Scientist: A tyrosine on one of the target's strands stands out at this site, with both a strand and a helix of the binder resting against it. The target is aspartate kinase, and the binder is an 81-residue minibinder.

Target sequence: MKDYHKIKISGTIESRGLVLISVLGVTDRPGIAGEILSYMGENNINIEYITESGNIDNSADITFCISRDDLDRAEKLIREIAEKVKAKDIKIYPGAAIIGVYGPHFREKPAIAGRLCRALGREGINILSISTSISTVSCVIDDENFARAQRAIKKVFLLPE

Starting binder sequence: DRRVLFRRTIRFNDDTRMVVDLVRDGGRYYVVAELSDRSDPGRIVVVRRITDSIFDSFVRNNPLFDLILSVAEKVYRRLRR

Modelled complex:
């Protein structure tokens, strides 16, 4: 059986045991994600996913992942960040994972994000957040679904040997 | 001193992965890629200083991060020939 109907990728993006944090309704300005990265990093908390979405009212929502092991230590920092950026709300999703695909030629295959989302959707896996770049598509999902998501990716994407 | 601000892990196969870090060290920002495989548990293969403006725009649209991934993958492929 040949896998020529699968889309070639160079690797997968994988991380487990995460918490997804959403800082909602911040005043949108240049560098706000960098401020969050710097503040958390100065306190030795690694961020493994971050995205920013603009709202119609010129506010923004900033969504990021940290290790679950860092959550207790991070709670005060997250509140301090939210106050500093004048966020309207904070939401925490305590059991998250990252699953995604990497390939340097995704420019030639513009439907990669759709193919990933459809593969996860066929398995009944909700996507909590998605971020794309020229060469990556990353999805945040419930950590309980990670193994099922890995298998779904292998049905659609051809992994390196 | 040295602070890892953002980390991404790419799995190339069962035995090989790359960790790409956005790092602050000495008031400057760097992207650092470290390759690990079964025979070599960790080797830095890319270090690139980035400007403050690229750092500030990192989340929205940072093509430098994708470029560093591409360079690190090319280094990996050459080492495995």
């Amino acid at each position: 059986m040949k896998d020529y109907h699968k889309i070639k990728i160079s690797g997968t993006i994988e991380s487990r045991g995460l918490v997804l944090i959403s800082v909602l309704g911040v005043t949108d300005r240049p560098g706000i994600a960098g401020e969050i990265l710097s503040y958390m990093g100065e306190n030795n908390i690694n961020i493994e996913y971050i995205t920013e979405s603009g709202n119609i009212d010129n506010s923004a929502d900033i969504t990021f992942c940290i290790s679950r092991d860092d959550l207790d230590r991070a709670e005060k920092l997250i509140r301090e960040i939210a106050e500093k950026v004048k966020a309207k709300d904070i939401k925490i999703y305590p059991g998250a994972a990252i699953i995604g695909v990497y390939g340097p030629h995704f420019r030639e295959k513009p439907a990669i994000a759709g193919r990933l989302c459809r593969a996860l959707g066929r398995e009944g896996i909700n996507i909590l957040s998605i971020s794309t770049s020229i060469s990556t598509v990353s999805c945040v999902i419930d950590d309980e679904n990670f193994a099922r998501a890995q298998r779904a990716i292998k049905k659609v994407f051809l992994l390196p040997e | 001193d040295r602070r890892v601000l953002f980390r991404r892990t790419i799995r190339f196969n069962d035995d090989t992965r790359m960790v790409v870090d956005l790092v602050r060290d000495g008031g400057r920002y760097y992207v650092v890629a470290e390759l690990s495989d079964r025979s070599d548990p960790g080797r830095i293969v890319v270090v690139r200083r980035i400007t403050d403006s690229i750092f500030d725009s990192f989340v929205r649209n940072n093509p430098l991060f994708d470029l560093i991934l591409s360079v690190a993958e090319k280094v990996y492929r050459r080492l495995r020939r």

How do they fit together?

Colleague: All structures and outcomes here come from computation, not from experimental measurement. That tyrosine is Tyr102. The binder's first strand pairs with the target backbone at Ile47 and Thr12, its first helix lies near target Ala33 and Leu37, and its second helix meets Tyr102 and the target loop around Ser135. Each step mutates the binder and is compared with the parent, the best design so far.

Scientist: What does V59N/D66F do, with a mutation in each helix?

Colleague: Predicted binding is reduced, and the model cannot place the binder with confidence. In the parent, Val59 touches target Ala33, Ile50 and Thr51, while Asp66 hydrogen bonds to target Ser133, Ile134 and Ser135. Asparagine is more polar than valine, and a phenyl ring cannot replace those bonds, so either could be responsible.

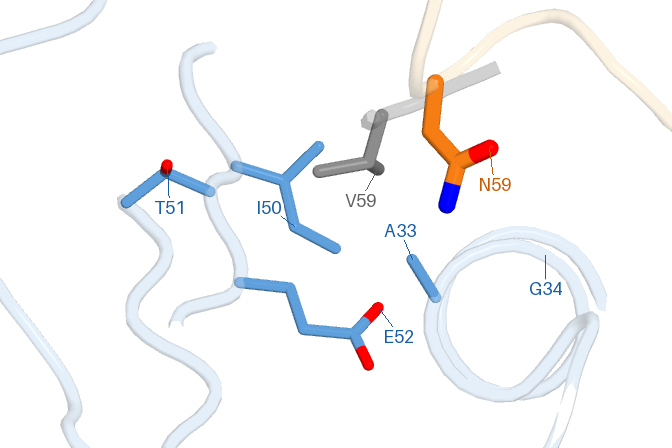
V59N near target Ala33, Ile50 and Thr51, with the old side chain gray, the new one orange and target residues blue. The close-ups each come from a single predicted structure, whose polar contacts are dashed; only those that persist from model to model count as bonds in the text.

Scientist: And L5Y/R8E, both in the first strand?

Colleague: Predicted binding is essentially unchanged, so the parent stays. Leu5 touches target Gly41; Tyr5 adds Ser38 and a backbone hydrogen bond to Ile47. Glu8 lies against target Ile13, as arginine does. Both mutations may be neutral, or their effects may cancel.

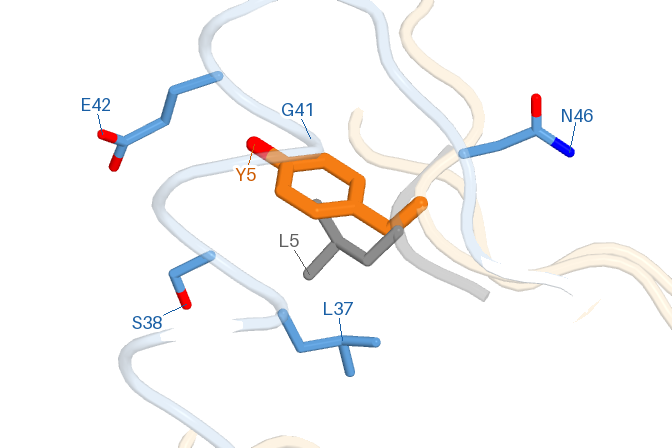
L5Y beside target Ser38 and Gly41.

Scientist: What about L5F/L69I, in the first strand and second helix?

Colleague: This pair improves predicted binding and becomes the parent. Phe5 covers target Ser38 and Gly41 and gains the backbone bond to Ile47. Glycine leaves a flat patch on a helix, which plausibly suits a ring. Ile69 keeps leucine's packing on target Tyr102 but drops its backbone hydrogen bond, while binder Asp66 and Arg77 gain bonds to the target backbone. The credit cannot be divided.

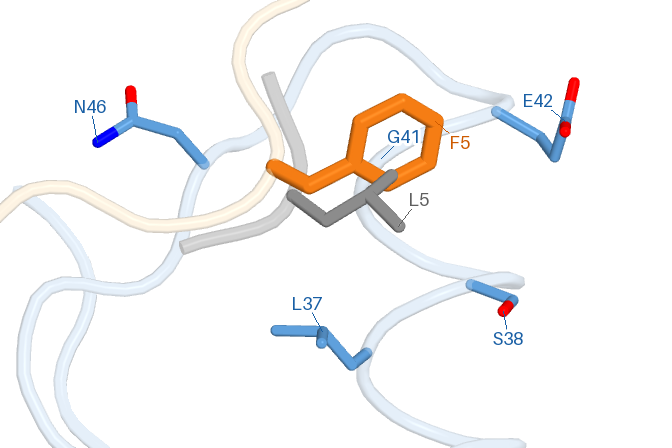
L5F beside target Ser38 and Gly41.

Scientist: How does F5L/R8E compare?

Colleague: It reduces predicted binding. Leu5 gives up target Ser38 and the Ile47 backbone bond. Glu8 lacks the hydrogen bond that Arg8 makes to target Thr136 in this parent, and binder Thr9 unpairs from target Glu14. Looser strand pairing is a plausible cause.

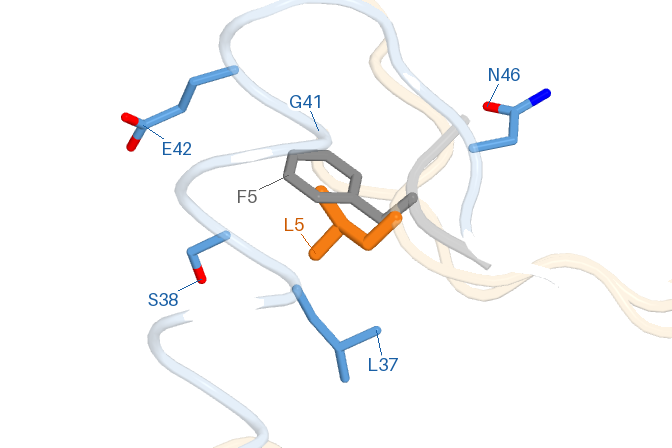
F5L beside target Ser38 and Gly41.

Scientist: What happens with R11Q/R80W, in the first strand and near the binder's C-terminus?

Colleague: There is no appreciable change in predicted binding, and neither mutation is kept. Gln11 retains the backbone bond to target Thr12. It loses arginine's salt bridge with target Glu14 but also removes a positive charge near target Lys154, perhaps an even trade. Trp80 finds no lasting contact, whereas Arg80 bonds to the backbone of target Glu161.

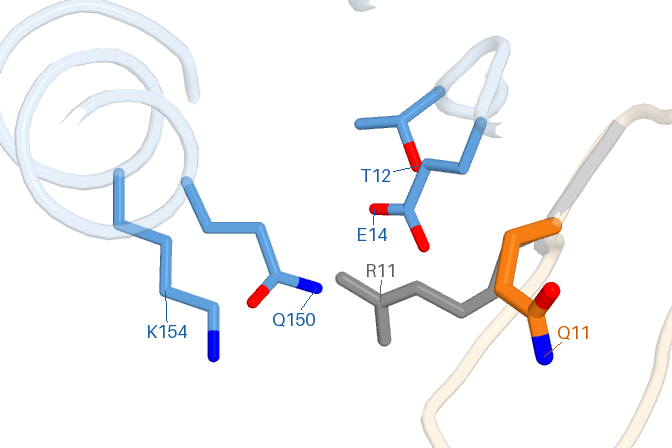
R11Q near target Thr12, Glu14 and Lys154.

Scientist: And F6V/R24H, in the first and second strands?

Colleague: Predicted binding is sharply reduced, with no reliable bound arrangement. The parent's Phe6 nestles among target Leu37, Ile47, Glu48, Tyr49 and Ile50, a largely hydrophobic patch that valine is probably too small to cover. Arg24 forms a salt bridge with target Glu42, which a mostly neutral histidine is unlikely to keep, so that may contribute.

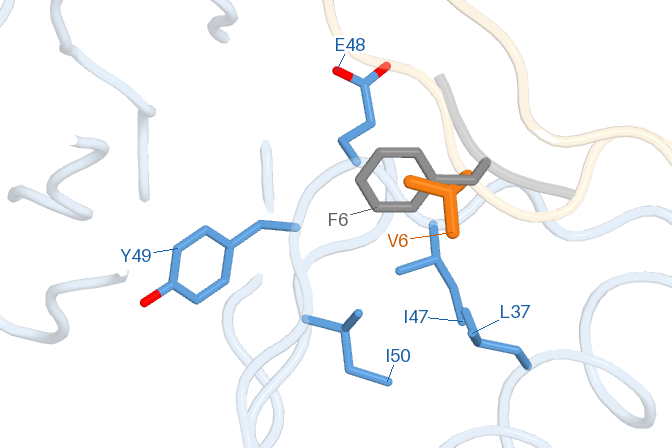
F6V among target Leu37, Ile47, Tyr49 and Ile50.

Scientist: What about R3H/N61H, near the N-terminus and in the loop between the helices?

Colleague: The pair reduces predicted binding. Arg3 has a salt bridge and a hydrogen bond with target Glu42. His3 still touches it, but bonds to target Gly41 and Asn44 instead, without the charge pairing. Position 61 has no stable target contact either way. Binder Arg60 also loses its salt bridges to target Asp28 and Glu52.

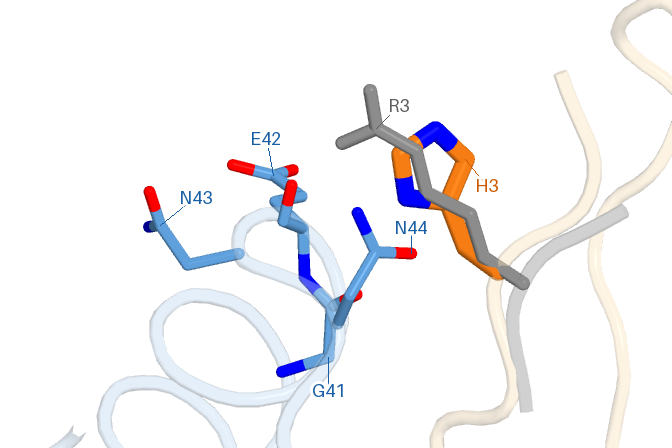
R3H near target Gly41, Glu42 and Asn44.

Scientist: How does R3N/R80K fare?

Colleague: Here predicted binding is reduced. Asn3 bonds to target Gly41 and Asn44 and leaves Glu42 altogether, while Lys80 misses the bond to target Glu161. Binder Arg8 switches from target Thr136 to Ser138, and the Arg60 salt bridges disappear again. Both results fit a preference for arginine beside Glu42, though neither isolates it.

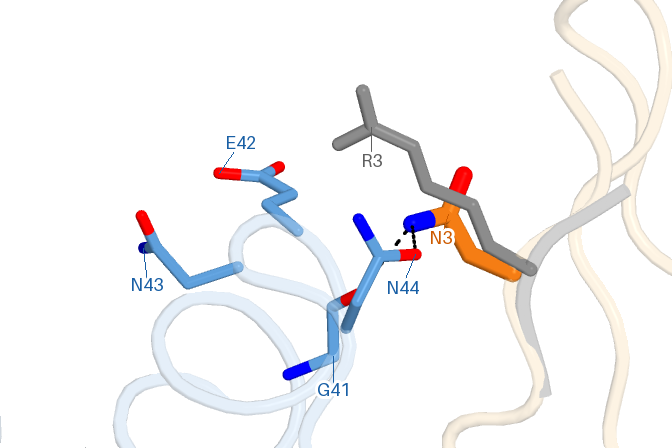
R3N near target Gly41, Glu42 and Asn44.

Scientist: What does R60M/P63D do, in the first and second helices?

Colleague: Predicted binding is improved, making this the new parent. Met60 has no persistent target contact, so the salt bridges to target Asp28 and Glu52 are evidently dispensable in this combination. Pro63 only grazes target Ile134, whereas Asp63 sits against it. Aspartate also suits the start of a helix, but the contacts alone explain little of the gain.

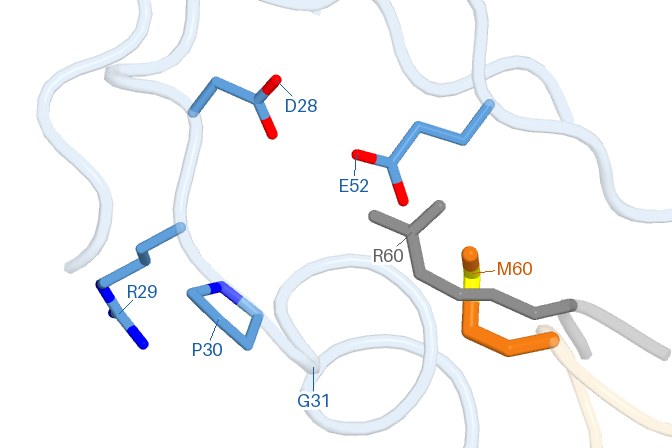
R60M near target Asp28 and Glu52.

Scientist: And N62Q/S70D, both in the second helix?

Colleague: Predicted binding improves, and both mutations pass into the parent. Asn62 just brushes target Ser133; the longer Gln62 hydrogen bonds to the backbone of target Ile50. Ser70 hardly reaches the target, but Asp70 bonds to Tyr102 and Ser135 and rests on Pro104. Binder Asp63 and Asp66 gain backbone bonds to target Ile134 and Thr136, respectively, although binder Glu73 loses its bonds to target Ser10 and Tyr102. The target's hydroxyls and backbone amides seem well matched to these carboxylates.

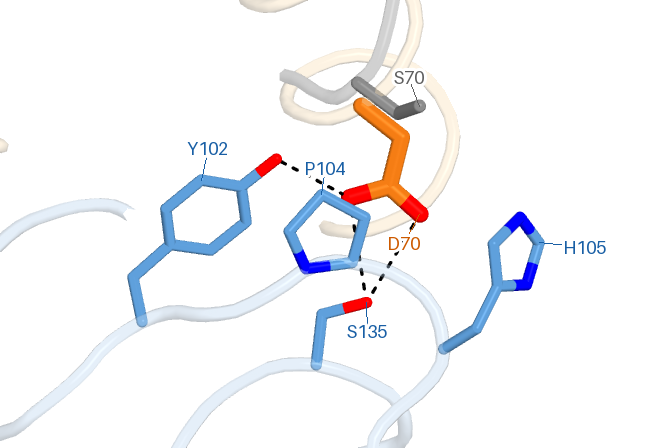
S70D near target Tyr102, Pro104 and Ser135.

Scientist: What about V59Y/D70W, one in each helix?

Colleague: Predicted binding is reduced. Tyr59 reaches target Gly31 and Gly34 but abandons valine's contact with Ile50. Trp70 stays on target Pro104 without aspartate's bonds to Tyr102 and Ser135. Binder Glu73 recovers its earlier bonds, but Arg8, Gln62 and Asp63 lose theirs. The added bulk may disturb the polar network.

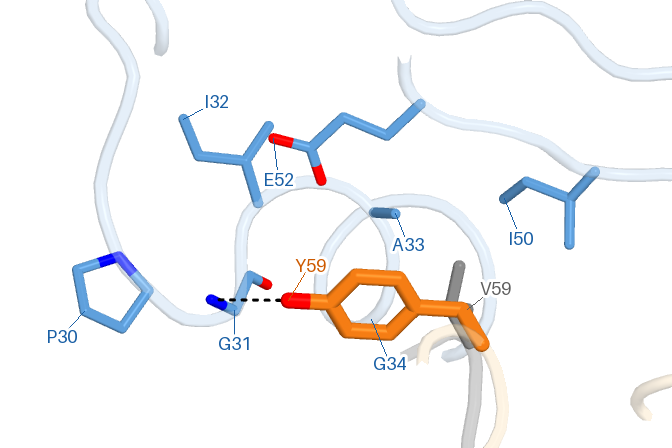
V59Y near target Gly31, Ala33, Gly34 and Ile50.

Scientist: How about F6K/F12L, along the first strand?

Colleague: The reduction in predicted binding is large, and the binder's placement becomes uncertain. Lysine would bring a charge to the hydrophobic patch around target Leu37 and Ile50, and leucine removes the ring that lies on target Tyr102. The first seems the likelier problem, since the Phe12 contact also vanishes with R11Q/R80W at no net predicted cost.

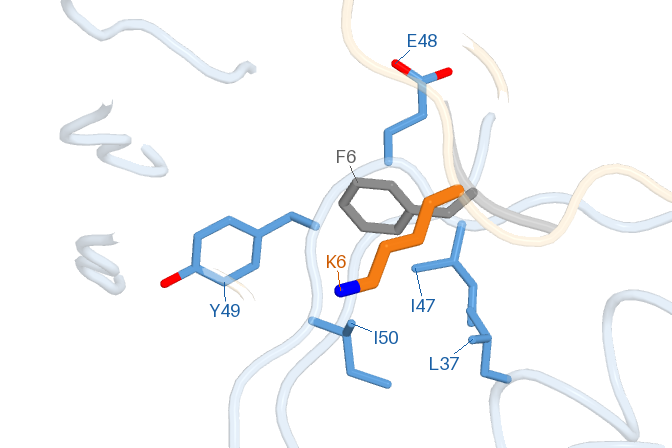
F6K laid onto the parent's pose, among target Leu37, Ile47, Tyr49 and Ile50.

Scientist: And F5V/N13S, in the same strand?

Colleague: Predicted binding is greatly reduced. In this parent, Phe5 spans target Leu37, Ser38, Gly41 and Glu42. Val5 keeps only Leu37 and loses the Ile47 backbone bond. Ser13 gains a bond to the backbone of target Pro160, where Asn13 merely skims Glu161, but binder Asp66 lets go of target Thr136. Lost coverage of the target helix probably contributes.

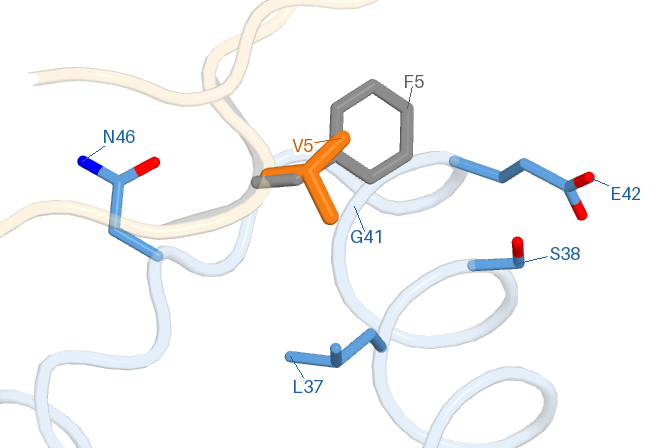
F5V beside target Leu37, Ser38, Gly41 and Glu42.

Scientist: What does I10T/D66T do, in the first strand and second helix?

Colleague: It reduces predicted binding substantially. Thr10 preserves isoleucine's contacts with target Gly11 and Tyr102. Asp66, however, hydrogen bonds along the target stretch from Ser133 to Thr136, and Thr66 holds none of it. Binder Arg8 and Asp70 lose bonds there too. I infer that a short, neutral side chain cannot replace the carboxylate, though the added polarity at position 10 may also matter.

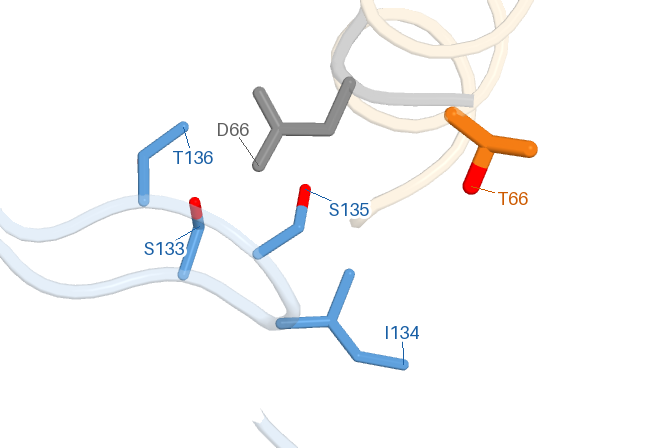
D66T beside target Ser133, Ile134, Ser135 and Thr136.

Scientist: What about R3K/F5A, near the N-terminus?

Colleague: Predicted binding is reduced. Lys3 remains against target Glu42 but lacks arginine's hydrogen bonds to that residue and Asn44, so charge alone may not suffice. Ala5 retains only target Leu37, and binder Thr9 unpairs from target Glu14. The drop is milder than with F5V/N13S, so side-chain size at position 5 cannot explain everything.

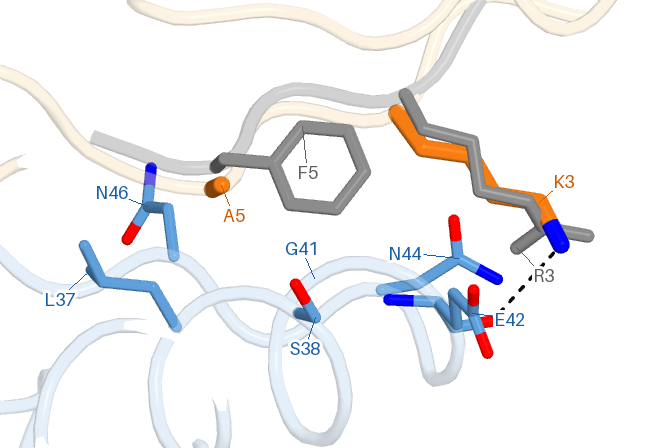
F5A and R3K near target Leu37, Gly41, Glu42 and Asn44.

Scientist: And R8S/L22F, in the first and second strands?

Colleague: This combination reduces predicted binding. Arg8 lies along target Ile13 and bonds to Thr136, while Ser8 scarcely reaches Ile13. Phe22 loses even leucine's faint contact with target Leu37. Binder Asp66 also parts from Thr136, suggesting that Arg8 helps organize this corner.

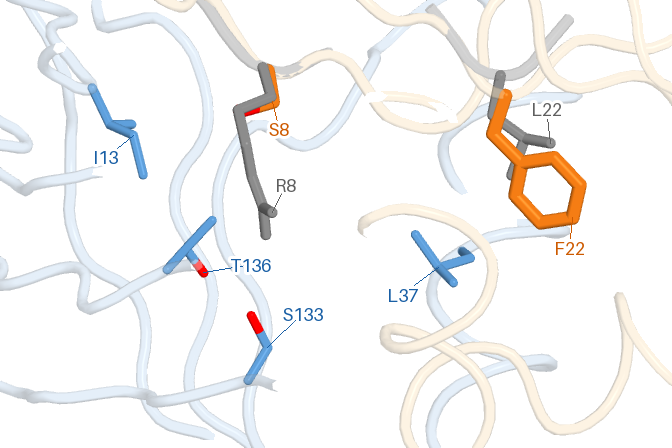
R8S and L22F near target Ile13, Leu37 and Thr136.

Scientist: How does F6H/R8T turn out, both in the first strand?

Colleague: Predicted binding is reduced. His6 keeps target Leu37, Ile47 and Glu48 but loses Tyr49 and Ile50, so a smaller, polar ring seems only a partial substitute. Thr8, like serine, falls short of target Thr136, and binder Asp66 again loses its bonds there.

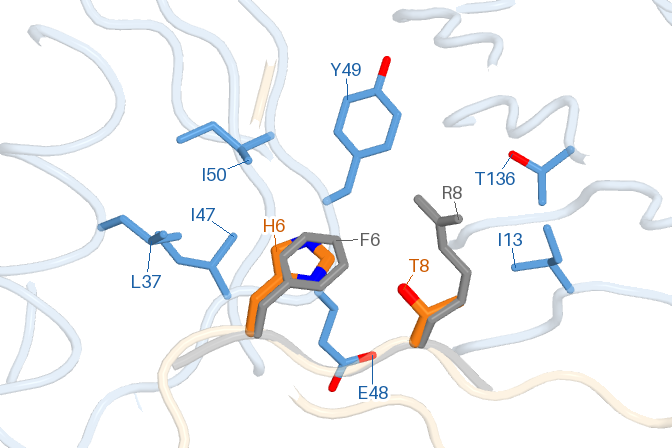
F6H and R8T near target Ile13, Leu37, Ile47, Ile50 and Thr136.

Scientist: Which design comes out best overall?

Colleague: The parent established by N62Q/S70D, carrying L5F/R60M/N62Q/P63D/L69I/S70D. Its predicted binding is greatly improved over the start, and the modelled interface is confident.

Final binder sequence: DRRVFFRRTIRFNDDTRMVVDLVRDGGRYYVVAELSDRSDPGRIVVVRRITDSIFDSFVMNQDLFDLIIDVAEKVYRRLRR

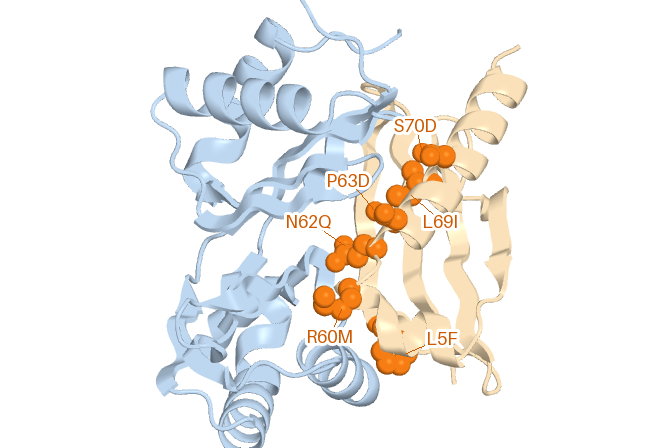
The final complex, with the target pale blue, the binder pale orange and side chains that differ from the start as orange spheres.

Scientist: So what does this target want from a binder?

Colleague: The mutations come in pairs, so individual preferences are inferences. The predictions favor a strand paired with the target backbone at Ile47, Thr12 and Glu14. It should carry phenylalanine at position 6 for the hydrophobic patch around target Leu37 and Ile50, and an aromatic ring at position 5 over target Ser38 and Gly41. Arginine suits position 3, beside target Glu42, and position 8, reaching target Thr136.

On the helices, they favor Asp66 against the target's Ser133 to Thr136 stretch, flanked by Asp63 and Asp70, with Gln62 reaching the backbone of target Ile50. Compact hydrophobic residues fit at position 59, on target Ala33 and Ile50, and at position 69, on target Tyr102. The salt bridges from binder positions 11 and 60 appear optional.

The predictions disfavor small or polar side chains at position 6, loss of the ring at 5, short side chains at 3 and 8, and bulky or neutral replacements for the aspartates at 66 and 70.